Q: A lysine on one of the target's helices lies against the antibody's light-chain loops, offering both a hydrocarbon stem and a charged tip. What are the molecules?

A: The target is the signal recognition particle 19 kDa protein of a Thermoprotei archaeon, and the binder is an antibody Fv, numbered sequentially along each chain. All structures and binding outcomes here are computed, not measured.

Q: I have the target as: MKGRDYLVIWPVYFDLNRSRSEGRKVAKKYAIPNPSLRDLVEAIKKLGLEHIVEENKYYPKFWWLYKGRVLVKKREPKSKLLKKIGEILRSSYELSGKRK

And the starting binder as: VH: QVQLQQSDAELVKPGASVKISCKASGYNFTWYDMHWVKQKPEQGLEWIGYIDLYYGKTKYNEKFKGKATLTADKSSSTAYMQLNSLTSEDSAVYFCKMGTNLYWGQGTTLTVSS VL: DIVMTQSQKFMSTSLGNRVSVTCKASQNVLSVLAWFQQKPGQSPKTLIYSASLRQSGVPDRFTGSGSGTDFTLTINNVQSEDLAEYFCQQMRHDPNTFGGGTKLEIK

That lysine is target K46. Light-chain V32 rests against it and target I88. Does V32Q reduce affinity?

A: Yes, predicted affinity falls sharply. No reliable pose emerges, so new contacts are unknown. Glutamine is probably too long or too polar for this spot.

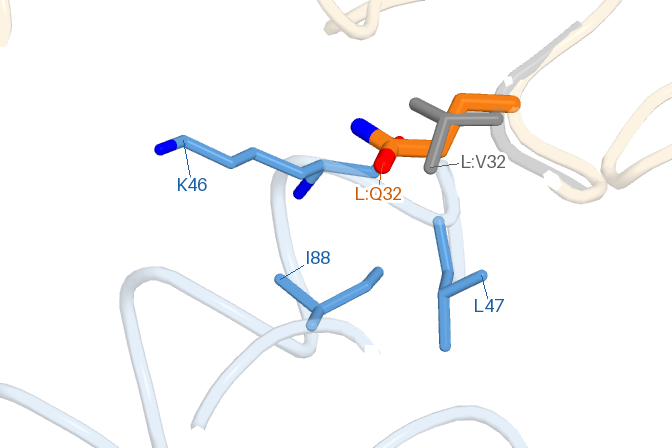
Light-chain V32Q beside target K46, L47 and I88, with the old side chain gray, the new one orange and target residues blue. Throughout, dashed lines are the polar contacts of just the one model drawn; the discussion ignores those that don't recur across predictions.

Q: Does V32D, at the same light-chain position against target K46 and I88, make a weaker binder?

A: Yes, a much weaker one in the prediction, again without a dependable pose. Aspartate might seem to suit a lysine, but valine probably covers its stem, where burying a charge is costly.

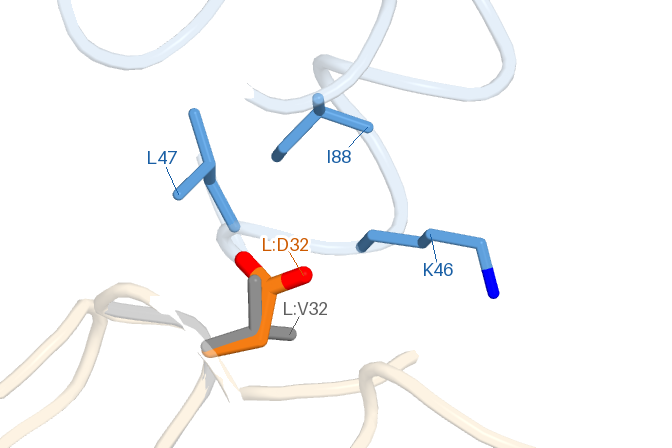
Light-chain V32D, laid onto the earlier pose, near target K46, L47 and I88.

Q: Heavy-chain D52 forms salt bridges with target R38 and K45, and light-chain Y49 lies on target G48 and L49. Would you expect D52L+Y49F to loosen the hold?

A: Yes, the modelled hold loosens greatly. The phenylalanine keeps tyrosine's contacts, but the leucine only grazes K45, and heavy-chain T100 loses its hydrogen bond to that residue's backbone. Leucine may fit poorly among these charges, though this variant cannot separate the swaps.

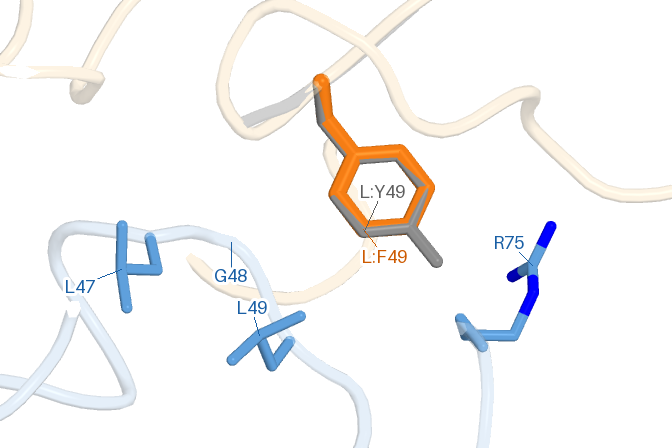
Light-chain Y49F with target L47, G48, L49 and R75.

Q: Before I order light-chain V32L+Y49W, replacing the valine on target K46 and I88 and the tyrosine on G48 and L49, does it hurt binding?

A: Yes, predicted binding suffers badly. The leucine adds target L47, and the tryptophan trades G48 for R75. Meanwhile light-chain L30 leaves target E87 and I88, and light-chain S50 loses its backbone hydrogen bond to target K84. Extra bulk at either position may displace the neighboring loops.

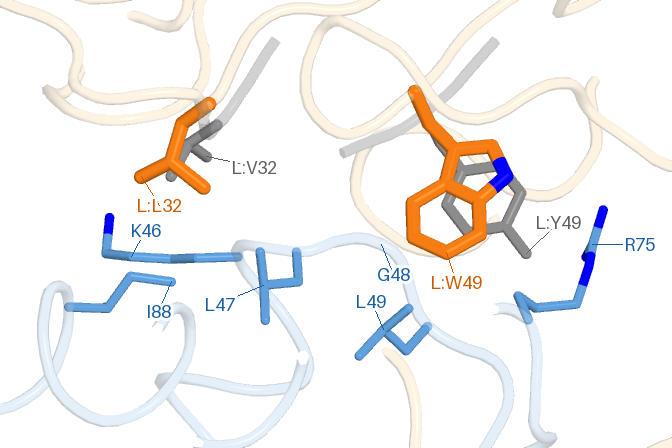
Light-chain V32L+Y49W with target K46, L47, G48, L49, R75 and I88.

Q: Say what light-chain Y49F does alone, where tyrosine covers target G48 and L49.

A: Nothing notable; the predicted interaction holds. The ring keeps both contacts and adds target R75, so the hydroxyl seems dispensable. That points to heavy-chain D52L, alone or in combination, for the earlier loss.

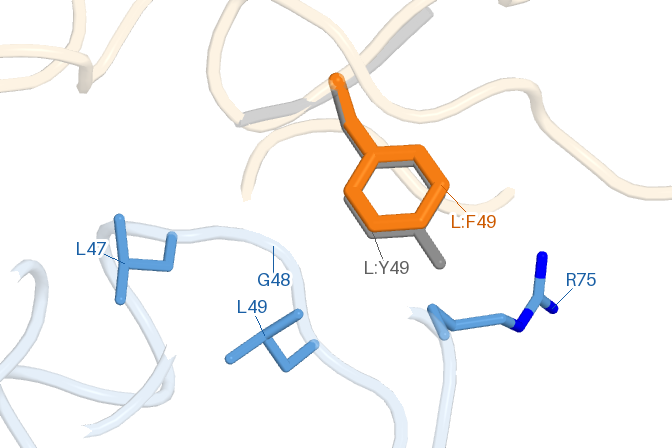
Light-chain Y49F beside target L47, G48, L49 and R75.

Q: Does heavy-chain D52G with light-chain Y49R reduce affinity? It replaces the aspartate bridging target R38 and K45, and that same tyrosine.

A: No, computed affinity seems steady. Glycine makes no lasting contact, while the arginine hydrogen-bonds to target G48's backbone and pairs with E50, though near the positive R75. Either these gains offset the lost bridges, or glycine is easier to accommodate than leucine. The starting sequence remains the working design.

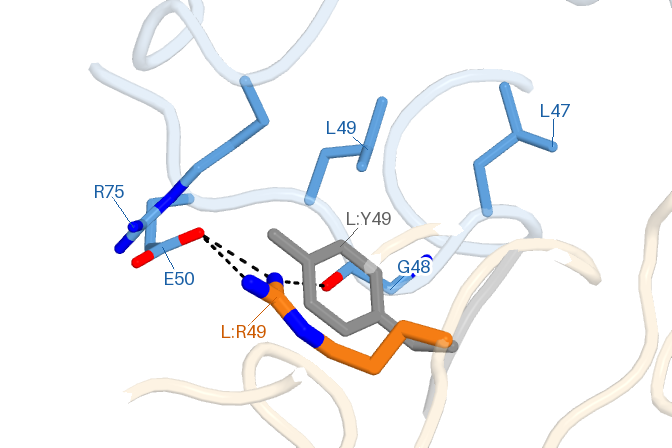
Light-chain Y49R with target L47, G48, L49, E50 and R75.

Q: Heavy-chain Y54 touches and hydrogen-bonds to target E55, and heavy-chain K57 sits near the like-charged target R38. Might Y54L+K57H make a weaker binder?

A: Not weaker, just equivalent in the prediction. The leucine brushes target V41 and V53, and the histidine hydrogen-bonds to R38. Relieved repulsion may balance the lost tyrosine bond, or neither may matter much.

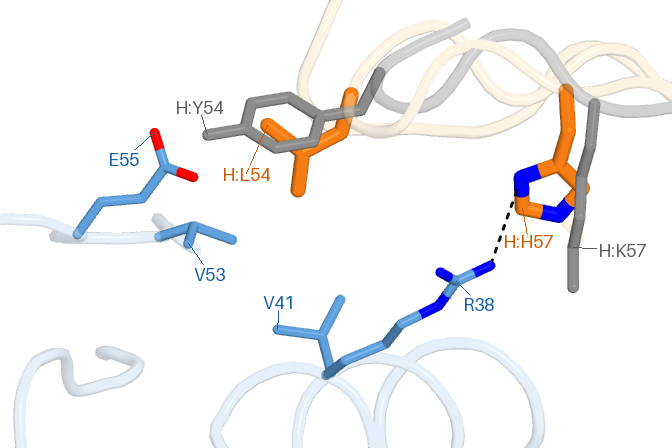
Heavy-chain Y54L+K57H with target R38, V41, V53 and E55.

Q: Light-chain R92 hydrogen-bonds to target S91 and S92, and through its backbone to K46, whose charge it shares. Would R92E loosen the hold?

A: No, the modelled hold is unchanged. Glutamate gains a salt bridge with K46 and keeps the backbone and S91 bonds. The S92 bond goes, as does light-chain M91's backbone bond to K46, perhaps cancelling the benefit.

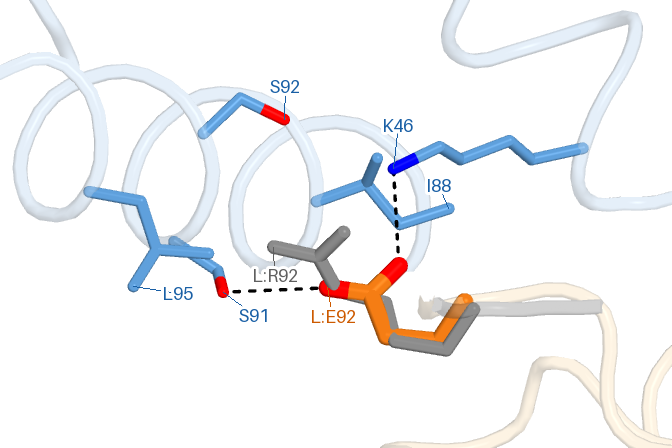
Light-chain R92E with target K46, I88, S91, S92 and L95.

Q: Heavy-chain D33 pairs with target K45 near the acidic E42, and heavy-chain Y55 leans on target R38. Does D33Y+Y55E hurt binding?

A: No, it is predicted to be essentially neutral. The new tyrosine lies along K45 and hydrogen-bonds to E42, plausibly compensating for the salt bridge. The glutamate finds no steady partner, despite R38's opposite charge.

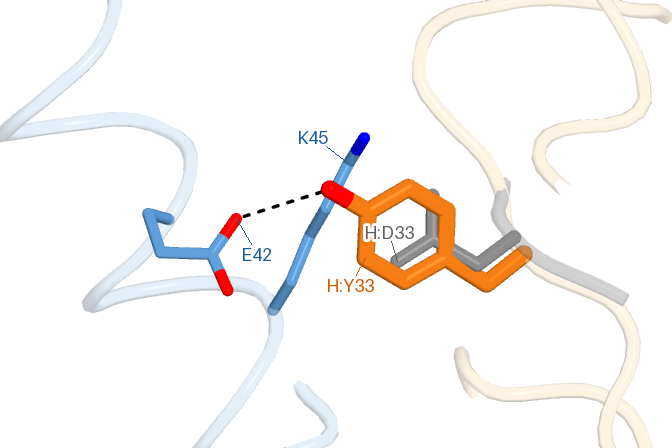
Heavy-chain D33Y with target E42 and K45.

Q: Heavy-chain Y32 touches target H51 and hydrogen-bonds to its backbone, while heavy-chain T100 bonds to target K45's backbone. Say what Y32S+T100N does.

A: The computed interaction stays about level. Serine has no persistent contact, and asparagine only skims target K45, G48 and L49. Heavy-chain W31 shifts from target I52 to V53 and E55. Neither hydrogen bond appears essential.

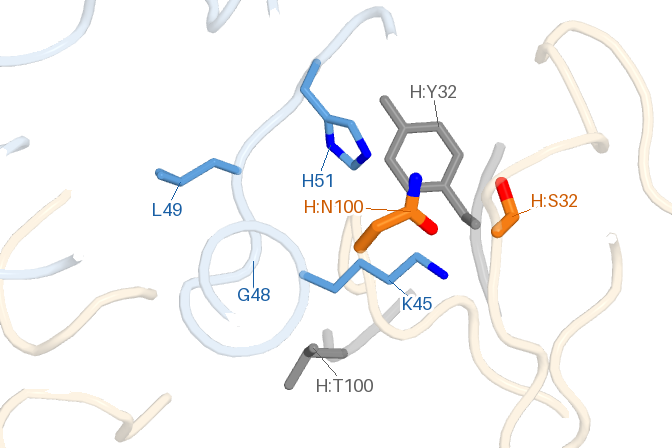
Heavy-chain Y32S+T100N, the old binder laid onto the new pose, with target K45, G48, L49 and H51.

Q: Heavy-chain W31 rests on target I52, and T100 has that bond to target K45. Does heavy-chain W31V+T100S reduce affinity?

A: No, predicted affinity increases, and this becomes the working design. Valine meets target H51, and serine keeps the backbone bond. Smaller side chains may let the loops settle better, but the contacts explain little and neither swap can take sole credit.

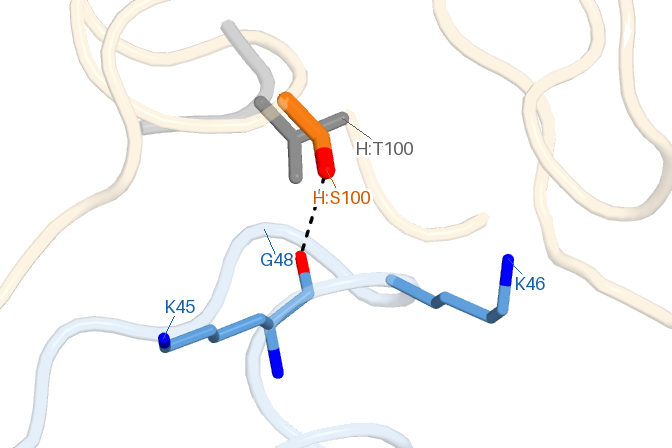
Heavy-chain T100S with target K45, K46 and G48.

Q: Heavy-chain N101 has no steady contact, and light-chain S52 hardly reaches target K80 and K84. Does N101E+S52D make a weaker binder?

A: Not weaker; the prediction is stronger, and both swaps join the working design. The glutamate pairs with target R75 and bonds backbone to backbone with G48, while the aspartate bridges K80 and K84. Matching these positive residues probably outweighs the nearness of the target's acidic E50 and E76.

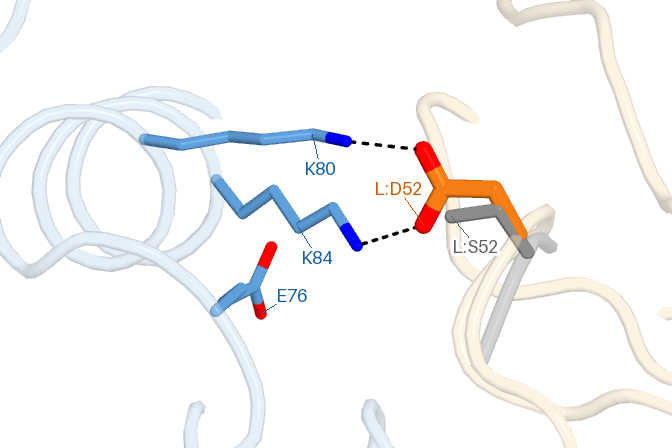
Light-chain S52D with target E76, K80 and K84.

Q: Light-chain L30 contacts target E87 and I88, and light-chain L53 contacts target R75 and E76. Would you expect L30F+L53F to loosen the hold?

A: Yes, it is predicted to loosen markedly. F30 trades I88 for target S91, and F53 adds target L49, while heavy-chain Y54 and Y55 lose target V53 and V41. One or both rings may be too bulky, shifting the whole Fv.

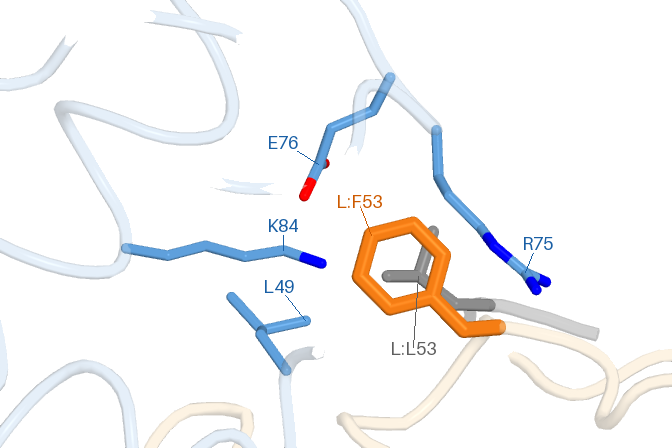
Light-chain L53F with target L49, R75, E76 and K84.

Q: Heavy-chain K57 now pairs with target E42, still near R38, and heavy-chain E101 engages target R75, G48 and E50. Before I order K57S+E101V, does it hurt binding?

A: No, modelled binding is about the same. Serine makes no lasting contact and valine just grazes G48. Each swap removes a repulsion along with a salt bridge, which may even out. The working design keeps K57 and E101.

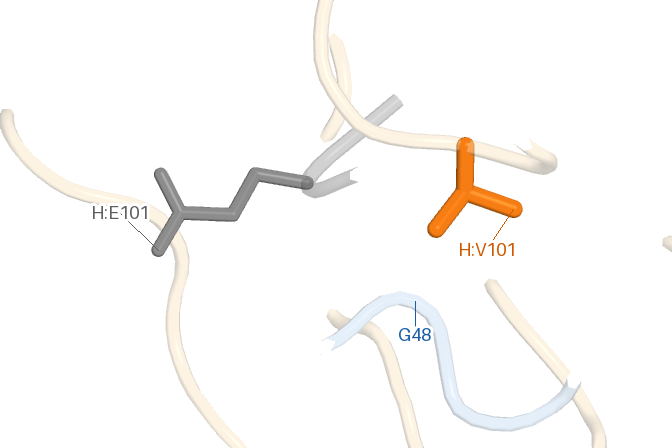
Heavy-chain E101V beside target G48, the old binder laid onto the new pose.

Q: Heavy-chain S100 now hydrogen-bonds to the backbone of target L49 and E50. Say what S100K does.

A: It tightens the predicted interaction and enters the working design. Lysine lies along E50 and forms a salt bridge with it, and light-chain M91 regains its backbone bond to target K46. A long, positive side chain seems to suit this acidic loop residue, perhaps also easing its repulsion with heavy-chain E101.

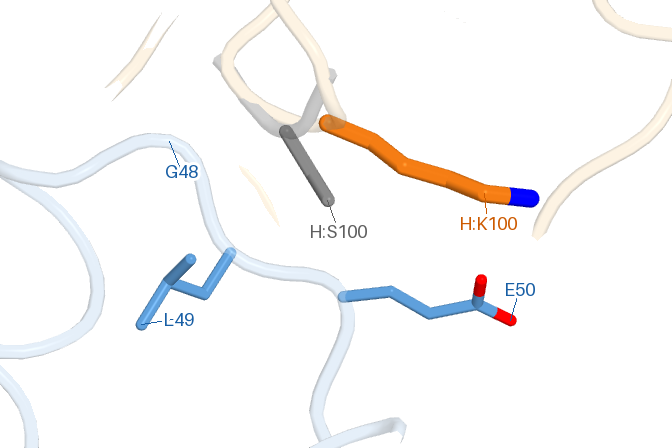
Heavy-chain S100K with target G48, L49 and E50.

Q: Light-chain S50 touches target L47 and hydrogen-bonds to K84 through side chain and backbone, while light-chain S56 skims target R75. Does S50E+S56Y reduce affinity?

A: Yes, computed affinity drops steeply, and no trustworthy pose remains. Glutamate may not fit where serine sits so closely, even beside a lysine, but the tyrosine could also be responsible.

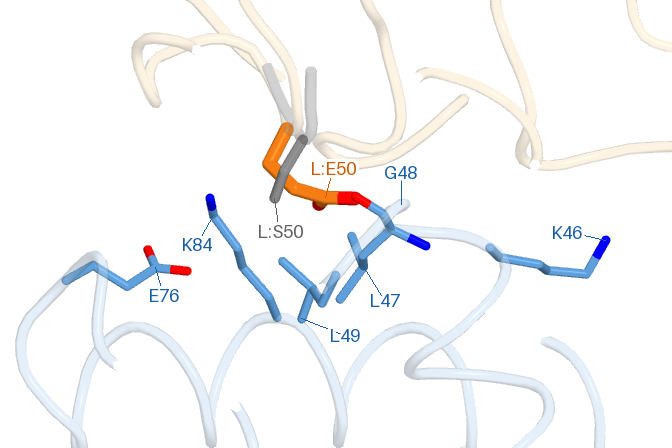
Light-chain S50E, laid onto the earlier pose, with target K46, L47, G48, L49, E76 and K84.

Q: Light-chain S31 also lies against target K84. Might S31E make a weaker binder?

A: No, the two are predicted to be equivalent. Glutamate keeps the contact without forming a salt bridge, and it approaches the like-charged target E87. Its charge seems to buy nothing here.

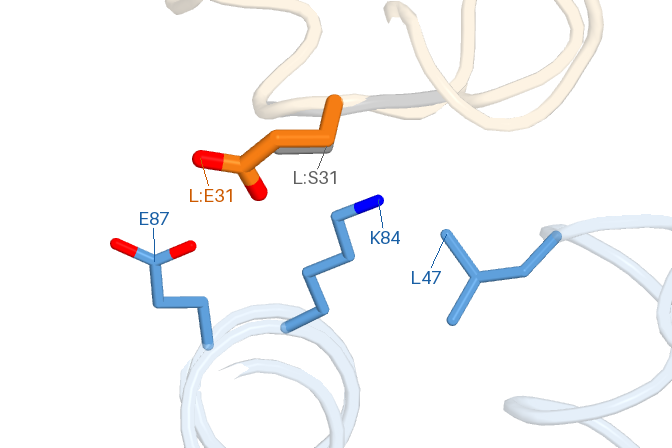
Light-chain S31E with target L47, K84 and E87.

Q: Heavy-chain Y32 covers target E50 and H51 and bonds to H51's backbone. Light-chain D52 bridges target K80 and K84 near E76. Would Y32F+D52N loosen the hold?

A: No, the expected hold is much the same. Phenylalanine keeps the ring contacts without the bond. Asparagine gives up the bridges but hydrogen-bonds to K84 and escapes E76's repulsion, plausibly an even trade. Neither swap is kept.

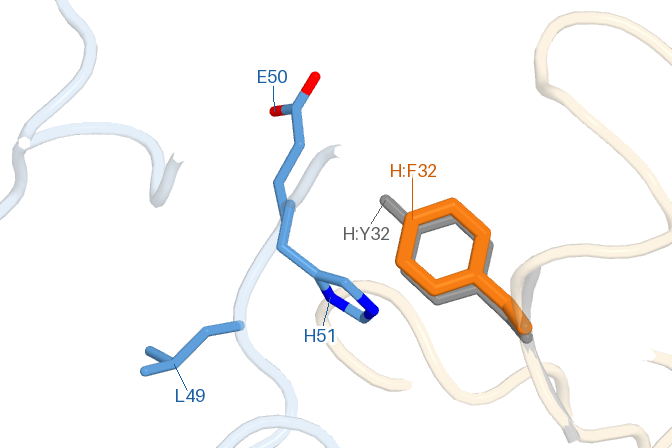
Heavy-chain Y32F with target L49, E50 and H51.

Q: Which design comes out best?

A: The one with heavy-chain W31V+T100K+N101E and light-chain S52D. It is predicted to bind far better than the start, with a confidently modelled interface. Its sequence is: VH: QVQLQQSDAELVKPGASVKISCKASGYNFTVYDMHWVKQKPEQGLEWIGYIDLYYGKTKYNEKFKGKATLTADKSSSTAYMQLNSLTSEDSAVYFCKMGKELYWGQGTTLTVSS VL: DIVMTQSQKFMSTSLGNRVSVTCKASQNVLSVLAWFQQKPGQSPKTLIYSADLRQSGVPDRFTGSGSGTDFTLTINNVQSEDLAEYFCQQMRHDPNTFGGGTKLEIK

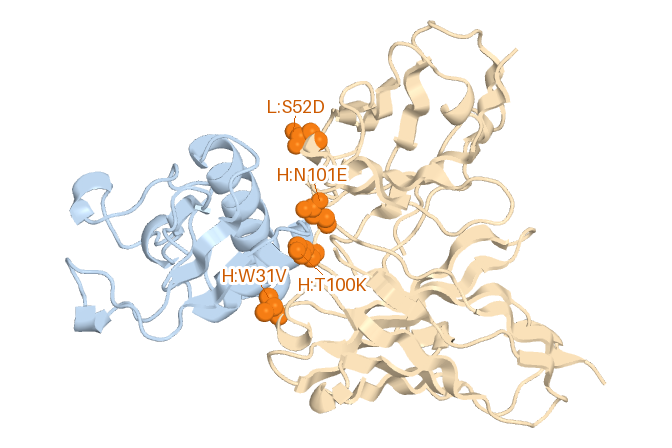
The whole final complex, with the target pale blue, the binder pale orange and side chains that differ from the start as orange spheres.

Q: So what does this target want from a binder?

A: The predictions favor a close light-chain fit against target K46, L47, K84 and I88. That means a small nonpolar valine at light-chain 32, and probably serine at 50 and leucines at 30 and 53, although those were changed only in pairs. Light-chain 49 accepts tyrosine, phenylalanine or, in one pairing, arginine.

Around that core, they favor matched charges, most clearly lysine at heavy-chain 100 facing target E50. Acids at heavy-chain 101 and light-chain 52, facing target R75, K80 and K84, help as a pair, though each can be replaced in other combinations. Valine at heavy-chain 31 belongs to another favorable pair. Heavy-chain 32, 33, 54, 55 and 57 appear tolerant.

They argue against polar side chains at light-chain 32, extra bulk in the light-chain core, and probably leucine at heavy-chain 52. An acid beside a target lysine brings no automatic gain, especially where it displaces a close-fitting residue or approaches another acid.